A phenylalanine on one of the target's helices sits in the middle of the binding site, with greasy side chains around it and charged ones at the rim. The target is a Bro-N domain-containing protein from Bacillota, possibly a single domain of it, and the binder is a 76-residue miniprotein. All structures and binding effects here are computed predictions, and none is an experimental finding.

Target sequence: MFLAKDVAEWIENSNVSQMLNVIDEDEKALYTMYRVDGSTYKQWFLTEDGLYEVLMQSRKPIAKQFKKEVKTILKGGYL

Starting binder: SSSKAMMIRIARIFYFALKLIAKKYGAKFFERAFSKLEEIINGGVSSKLISQAIKAVFKALDEASDAEEAKKKKLN

The predicted pose of the binder on its target:
């Protein structure tokens, strides 16, 4: 799992909510976090698949092929 | 430490996937992206370098796609 605000910083996207809106529900999660004083706050996290979806902004056919090759490497246990 | 290792892992995955694409669509579009990914893989991890690498990958994919579409129109 990857903290969504860190991913947004990586891609220089100041609108974390807009970034997350295009991510499927099974590729992100909202977790309740605890502070030292016991108070709570919520943070969005991305799965590995969600991270790759955020990183792949283009919808052109070659970008779809790139996504396929990424998934192939992940399935093959990249060496 | 562990964040750096994860960023290097991501860069390696992108590098190998992009090499396979570059074989098919022409390596010249991807030279900048490869250079940025290699810097990350070699330990030059920073938030700015990661952003630059991702942008270079997307720019290369778009340029290669545009060139492929131009070839199709010429053949038609």
């Amino acid at each position: 799992m990857f903290l969504a605000k860190d991913v947004a910083e990586w891609i220089e996207n100041s609108n974390v909510s807009q970034m997350l809106n295009v991510i499927d529900e099974d590729e992100k999660a909202l977790y309740t976090m605890y502070r030292v004083d016991g108070s709570t706050y919520k943070q969005w996290f991305l799965t590995e698949d969600g991270l790759y979806e955020v990183l792949m902004q283009s919808r052109k056919p070659i970008a779809k092929q790139f996504k396929k090759e990424v998934k192939t490497i992940l399935k093959g246990g990249y060496l | 430490s562990s964040s750096k290792a994860m960023m290097i892992r991501i860069a390696r995955i992108f590098y190998f996937a992009l090499k396979l694409i570059a074989k098919k669509y022409g390596a010249k579009f991807f030279e900048r992206a490869f250079s940025k990914l290699e810097e990350i893989i070699n330990g030059g991890v920073s938030s700015k370098l990661i952003s630059q690498a991702i942008k270079a990958v997307f720019k290369a994919l778009d340029e290669a796609s545009d060139a492929e579409e131009a070839k199709k129109k010429k053949l038609n």

The binder meets the target through its first and third helices. The first runs from target Phe2 and Trp10 past Phe66 to Ile62, while the third lies against Trp10, Phe66 and the loop around Ser58. Each round makes swaps in the parent, the best binder so far, and is judged against it.

Round 1 swaps Leu20 to Arg and Ser65 to Asp, and predicted affinity is much higher. On the first helix, Leu20 merely rests against target Glu69, whereas Arg keeps that contact and adds a salt bridge. On the third, Asp65 stays against target Lys60 and Ile62 and gains a hydrogen bond to the Ile62 backbone. Both plausibly suit the polar rim, though their shares cannot be separated. This variant becomes the parent.

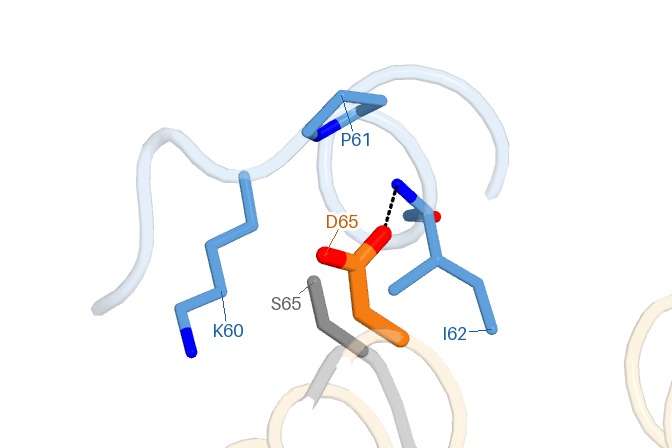
Ser65 to Asp beside target Lys60, Pro61 and Ile62, with the old side chain gray, the new one orange and target residues blue. Here and below, any dashes link polar atoms that lie close in one sampled model; a bond that most other predictions lack is treated as absent in the text.

Round 2 swaps Arg9 to His, and the binder is predicted to keep its affinity. The first helix gives up a salt bridge to target Glu48, and the shorter His only grazes Glu48 and Tyr52. That bridge may therefore be worth little. The parent stays.

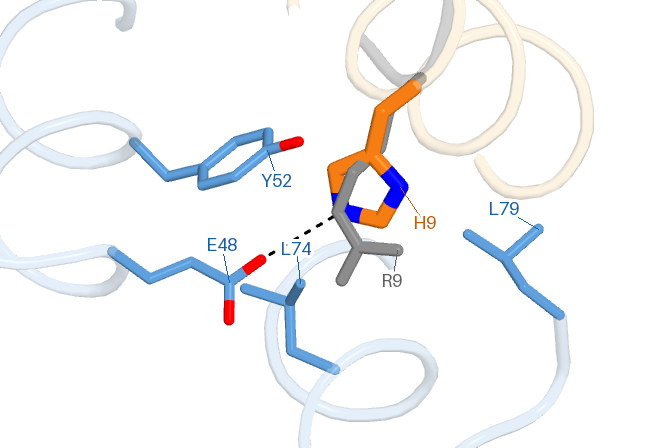
Arg9 to His near target Glu48, Tyr52, Leu74 and Leu79.

Round 3, Ala17 to Glu with Val57 to Phe, is expected to bind far less avidly. In the parent, Ala17 fits against target Phe66, Glu69 and Val70, and Val57 touches Phe66 from the third helix. The variant cannot be placed reliably and is dropped. Crowding around Phe66, or an acid beside Glu69, could be responsible.

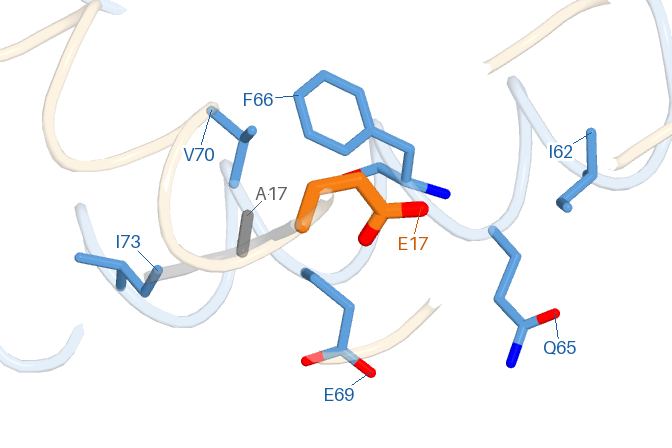
Ala17 to Glu, overlaid on the parent's pose, near target Phe66, Glu69 and Val70.

In round 4, Arg9 to Val with Phe58 to Ile is predicted to be highly detrimental to binding. Phe58, on the third helix, spreads across target Leu55 through Ser58, Ala63 and Phe66. The variant has no dependable placement to inspect. Since His can replace Arg9, suspicion falls on the lost ring, although Val9 is untested alone.

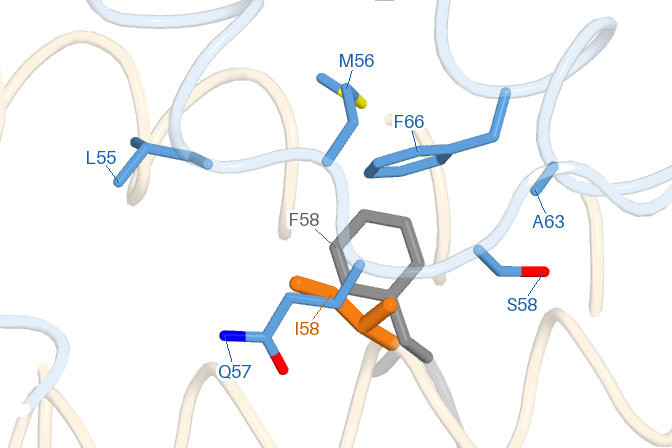
Phe58 to Ile, overlaid on the parent's pose, among target Leu55, Met56, Ala63 and Phe66.

Round 5 swaps Ile21 to Leu and Phe58 to His, and the model shows a large loss in affinity. Leu21, on the first helix, keeps target Gln65 and Phe66 but lets go of Ile62. His58 trades broad packing for a hydrogen bond to the target's Leu55 backbone. That is probably a poor exchange, though either swap may contribute.

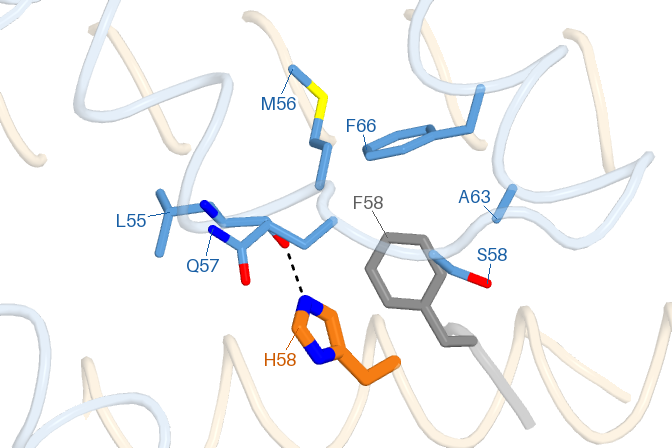
Phe58 to His among target Leu55, Met56, Ala63 and Phe66.

Round 6 pairs Phe16 to Met with Ala17 to Tyr, and the predicted consequence is a severe loss of binding. The parent's Phe16 only brushes target Ile73, while Ala17 is tucked against Phe66. The modelled complex is too uncertain to read. As in round 3, a larger residue at 17 may simply lack room.

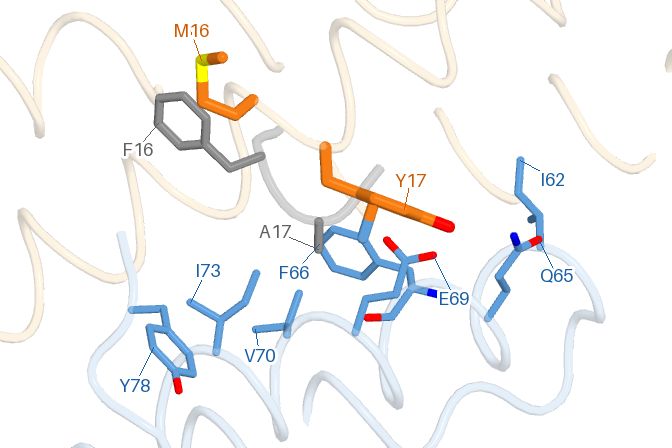
Ala17 to Tyr and Phe16 to Met near target Phe66, Glu69, Val70, Ile73 and Tyr78.

Round 7 swaps only Phe58 to Trp, and computed affinity is much lower. Trp covers much the same target loop and hydrogen bonds to the Leu55 backbone, but loses contact with target Phe66. Here the cost belongs to position 58 alone, suggesting that the fit of the ring matters more than aromatic bulk. The round 1 parent stands.

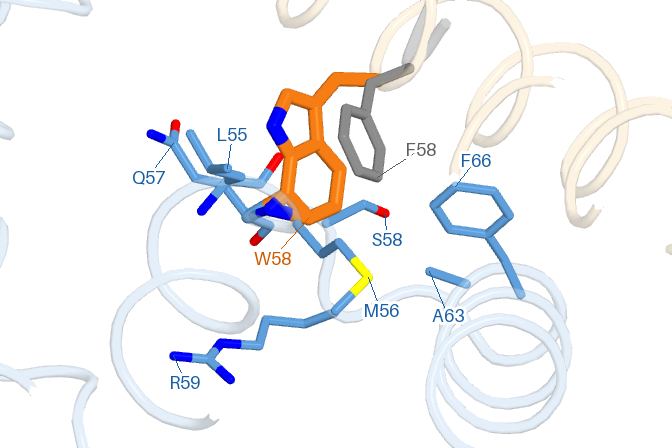
Phe58 to Trp beside target Leu55 through Arg59, Ala63 and Phe66.

Round 8 swaps Phe16 to Glu and Ile50 to Leu, and the binder is predicted to gain affinity. Glu16 settles against target Ile73, and Leu50, on the third helix, against target Trp10, where each old residue made only glancing contact. Leu may reach the indole better, and Glu may suit an exposed edge, but neither is tested alone. Both swaps carry forward.

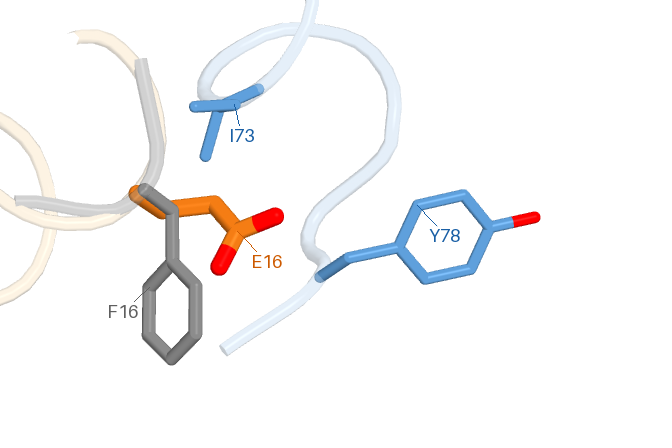
Phe16 to Glu near target Ile73 and Tyr78.

Round 9, Ile13 to Arg with Phe58 to Leu, is expected to bind much less avidly than the new parent. Ile13, on the first helix, nestles among target Tyr52, Val70, Ile73 and Leu79. Arg reaches Glu48 for a salt bridge and touches Ile73 and Leu74, but leaves the rest. Leu58 scarcely reaches target Leu55. The new bridge apparently cannot repay the lost packing.

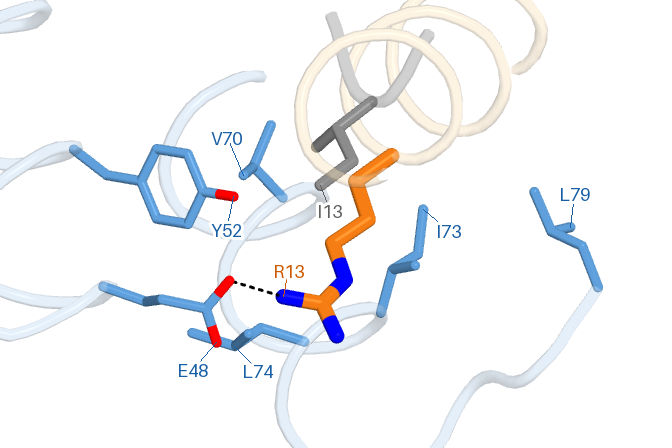
Ile13 to Arg among target Glu48, Tyr52, Val70, Ile73, Leu74 and Leu79.

In round 10, Arg12 to Phe with Phe58 to Gln is predicted to harm binding greatly. Position 12, on the first helix, shifts its contact from target Leu79 to Tyr78. Gln58, like His before it, offers a hydrogen bond to the Leu55 backbone in place of a broad nonpolar surface, which is the likelier cause.

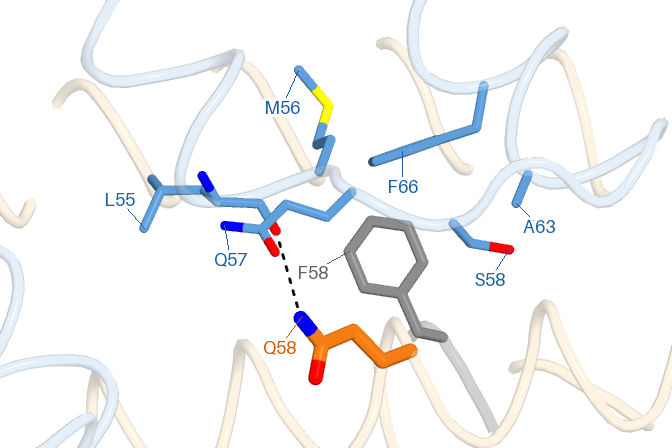
Phe58 to Gln among target Leu55, Met56, Ala63 and Phe66.

Round 11 swaps Leu50 to Gln and Asp62 to Glu, and predicted affinity falls steeply. In the parent's third helix, Leu50 covers target Trp10, while Asp62 hydrogen bonds to target Ser58 and touches Lys60. No trustworthy arrangement emerges for the variant. Gln may be too polar for the indole, or Glu too long for that bond.

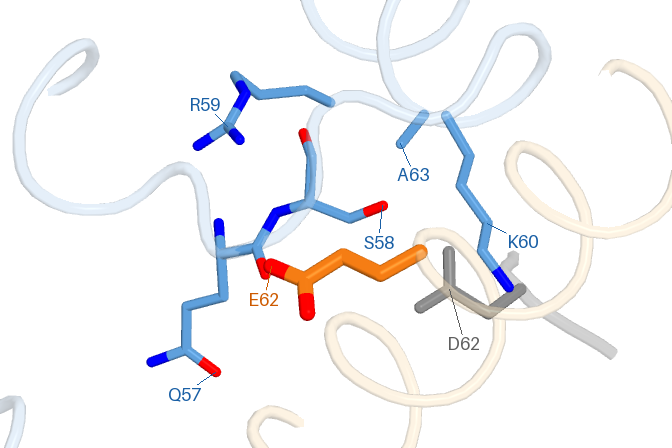
Asp62 to Glu, overlaid on the parent's pose, near target Ser58, Arg59 and Lys60.

Round 12 swaps Leu61 to Tyr, and the computed consequence for binding is a large loss. Leu61 sits on the third helix against target Ala63 and Phe66. With Tyr the model cannot settle on a complex, perhaps because a rigid, hydroxyl-tipped ring does not fit that nonpolar space.

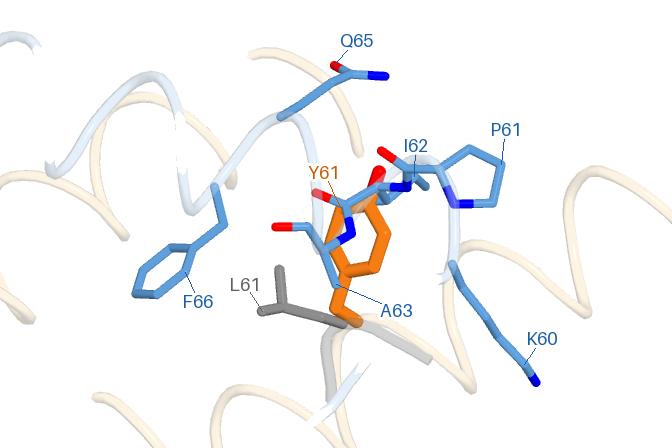
Leu61 to Tyr, overlaid on the parent's pose, near target Ile62, Ala63 and Phe66.

Round 13 combines Ser3 to Leu with Phe58 to Arg, and predicted affinity is far lower. Near the binder's N-terminus, Ser3 skims target Trp10, and Leu finds no lasting partner. Arg58 reaches target Ile11 and bonds to the backbones of Val54 and Leu55, abandoning Ala63 and Phe66. Again, polar bonds seem a poor substitute for the ring.

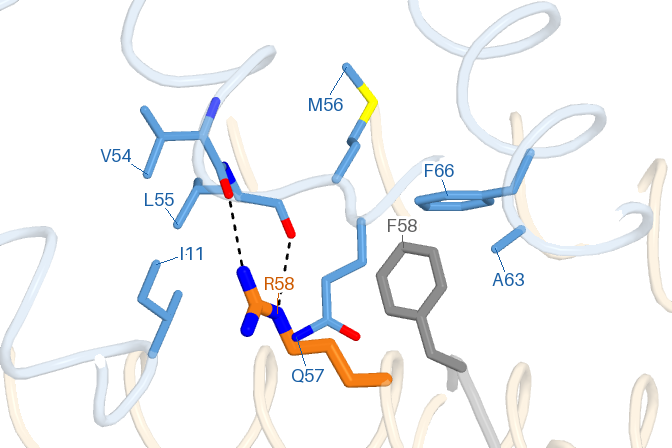
Phe58 to Arg near target Ile11, Val54, Leu55 and Phe66.

Round 14 swaps Ile54 to Met and Leu61 to Tyr, and the binder is predicted to lose much of its affinity. The parent's Ile54 leans on target Gln57 from the third helix, but the variant's contacts are too uncertain to compare. Tyr61 alone does similar damage, so little is learned about Met54. The round 8 parent remains.

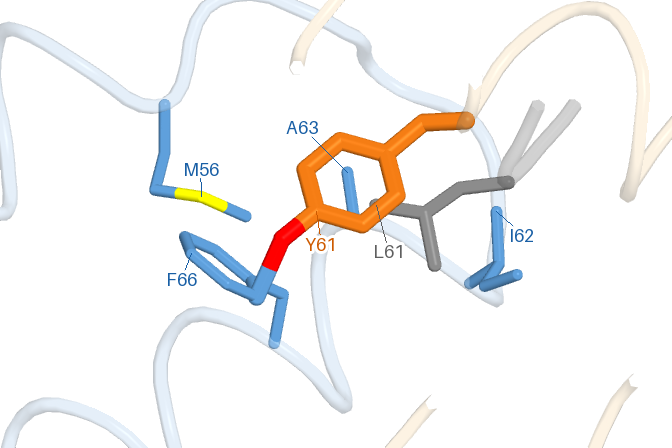
Leu61 to Tyr near target Met56, Ile62, Ala63 and Phe66.

Round 15, Met6 to Asp, is expected to bind more avidly. Met6, early in the first helix, touches target Phe2, Trp10 and Tyr52. Asp keeps only Phe2, while binder Ile10 gains contact with target Leu51. The helix may seat better, but the contacts do not clearly explain the gain. This variant becomes the parent.

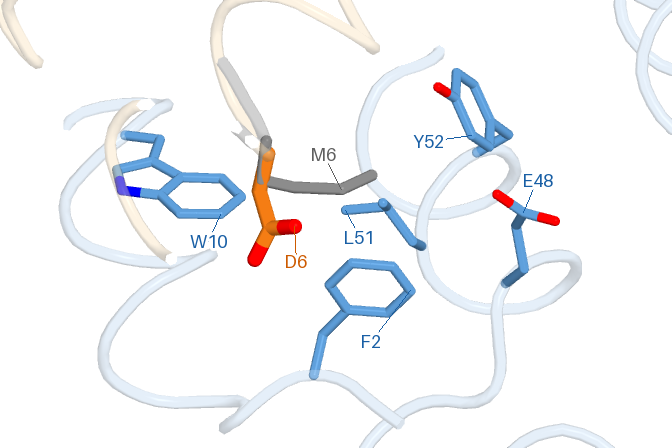
Met6 to Asp near target Phe2, Trp10, Glu48, Leu51 and Tyr52.

In round 16, Ser3 to Glu is predicted to be neutral for binding. Glu lies against target Trp10 and hydrogen bonds to it, where Ser hardly reaches. A bond at an exposed helix end competes with water, which may be why it adds so little. The parent keeps Ser.

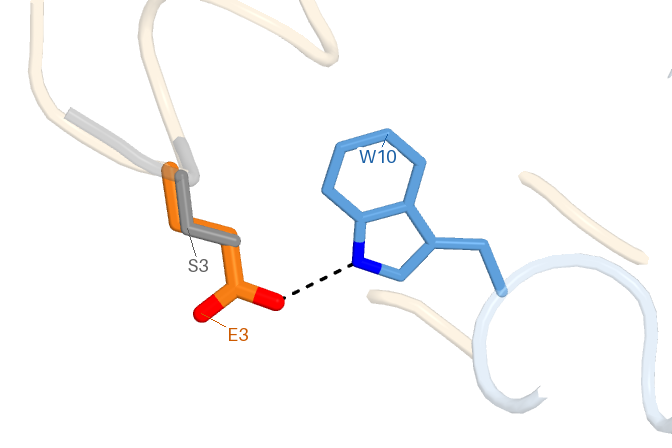
Ser3 to Glu beside target Trp10.

Round 17 swaps Ile10 to Val and Leu50 to Ile, and the model shows a large drop in affinity. The smaller Val10 keeps target Leu51 and Tyr52 and picks up Phe2, but loses Trp10 and Leu55. Ile50 still touches target Trp10, though it undoes part of round 8. Thinner packing is a plausible cause, with neither swap isolated.

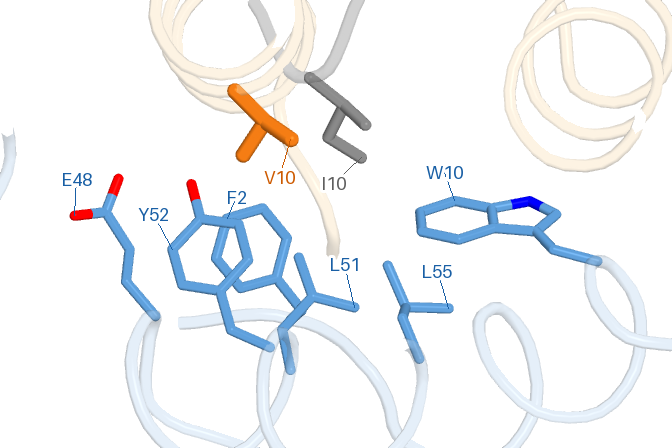
Ile10 to Val among target Phe2, Trp10, Leu51, Tyr52 and Leu55.

The best design overall is the round 15 variant, carrying Met6 to Asp, Phe16 to Glu, Leu20 to Arg, Ile50 to Leu and Ser65 to Asp. Its interface is modelled with confidence, and it is predicted to bind far better than the start.

Final binder: SSSKADMIRIARIFYEALKRIAKKYGAKFFERAFSKLEEIINGGVSSKLLSQAIKAVFKALDEADDAEEAKKKKLN

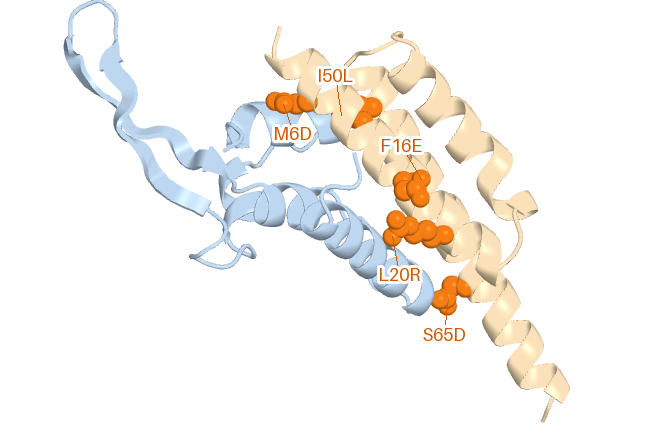
The whole final complex, with the target pale blue, the binder pale orange and side chains that differ from the start as orange spheres.

For this target, the predictions favor a closely fitted nonpolar core. Around target Phe66, that means Phe at binder position 58 and Leu at 61, the best supported choices, and probably a small residue at 17. Binder Ile10, Ile13 and the untested Phe14 cover the patch around target Tyr52, Leu55 and Val70, and Leu50 covers Trp10. At the rim, the favored design has Arg20 facing target Glu69, Asp65 at the Ile62 backbone, Asp62 at Ser58, and acids at 6 and 16, while positions 3 and 9 allow some change. The predictions argue against crowding Phe66, shrinking core side chains, and giving up nonpolar packing for an extra hydrogen bond or salt bridge.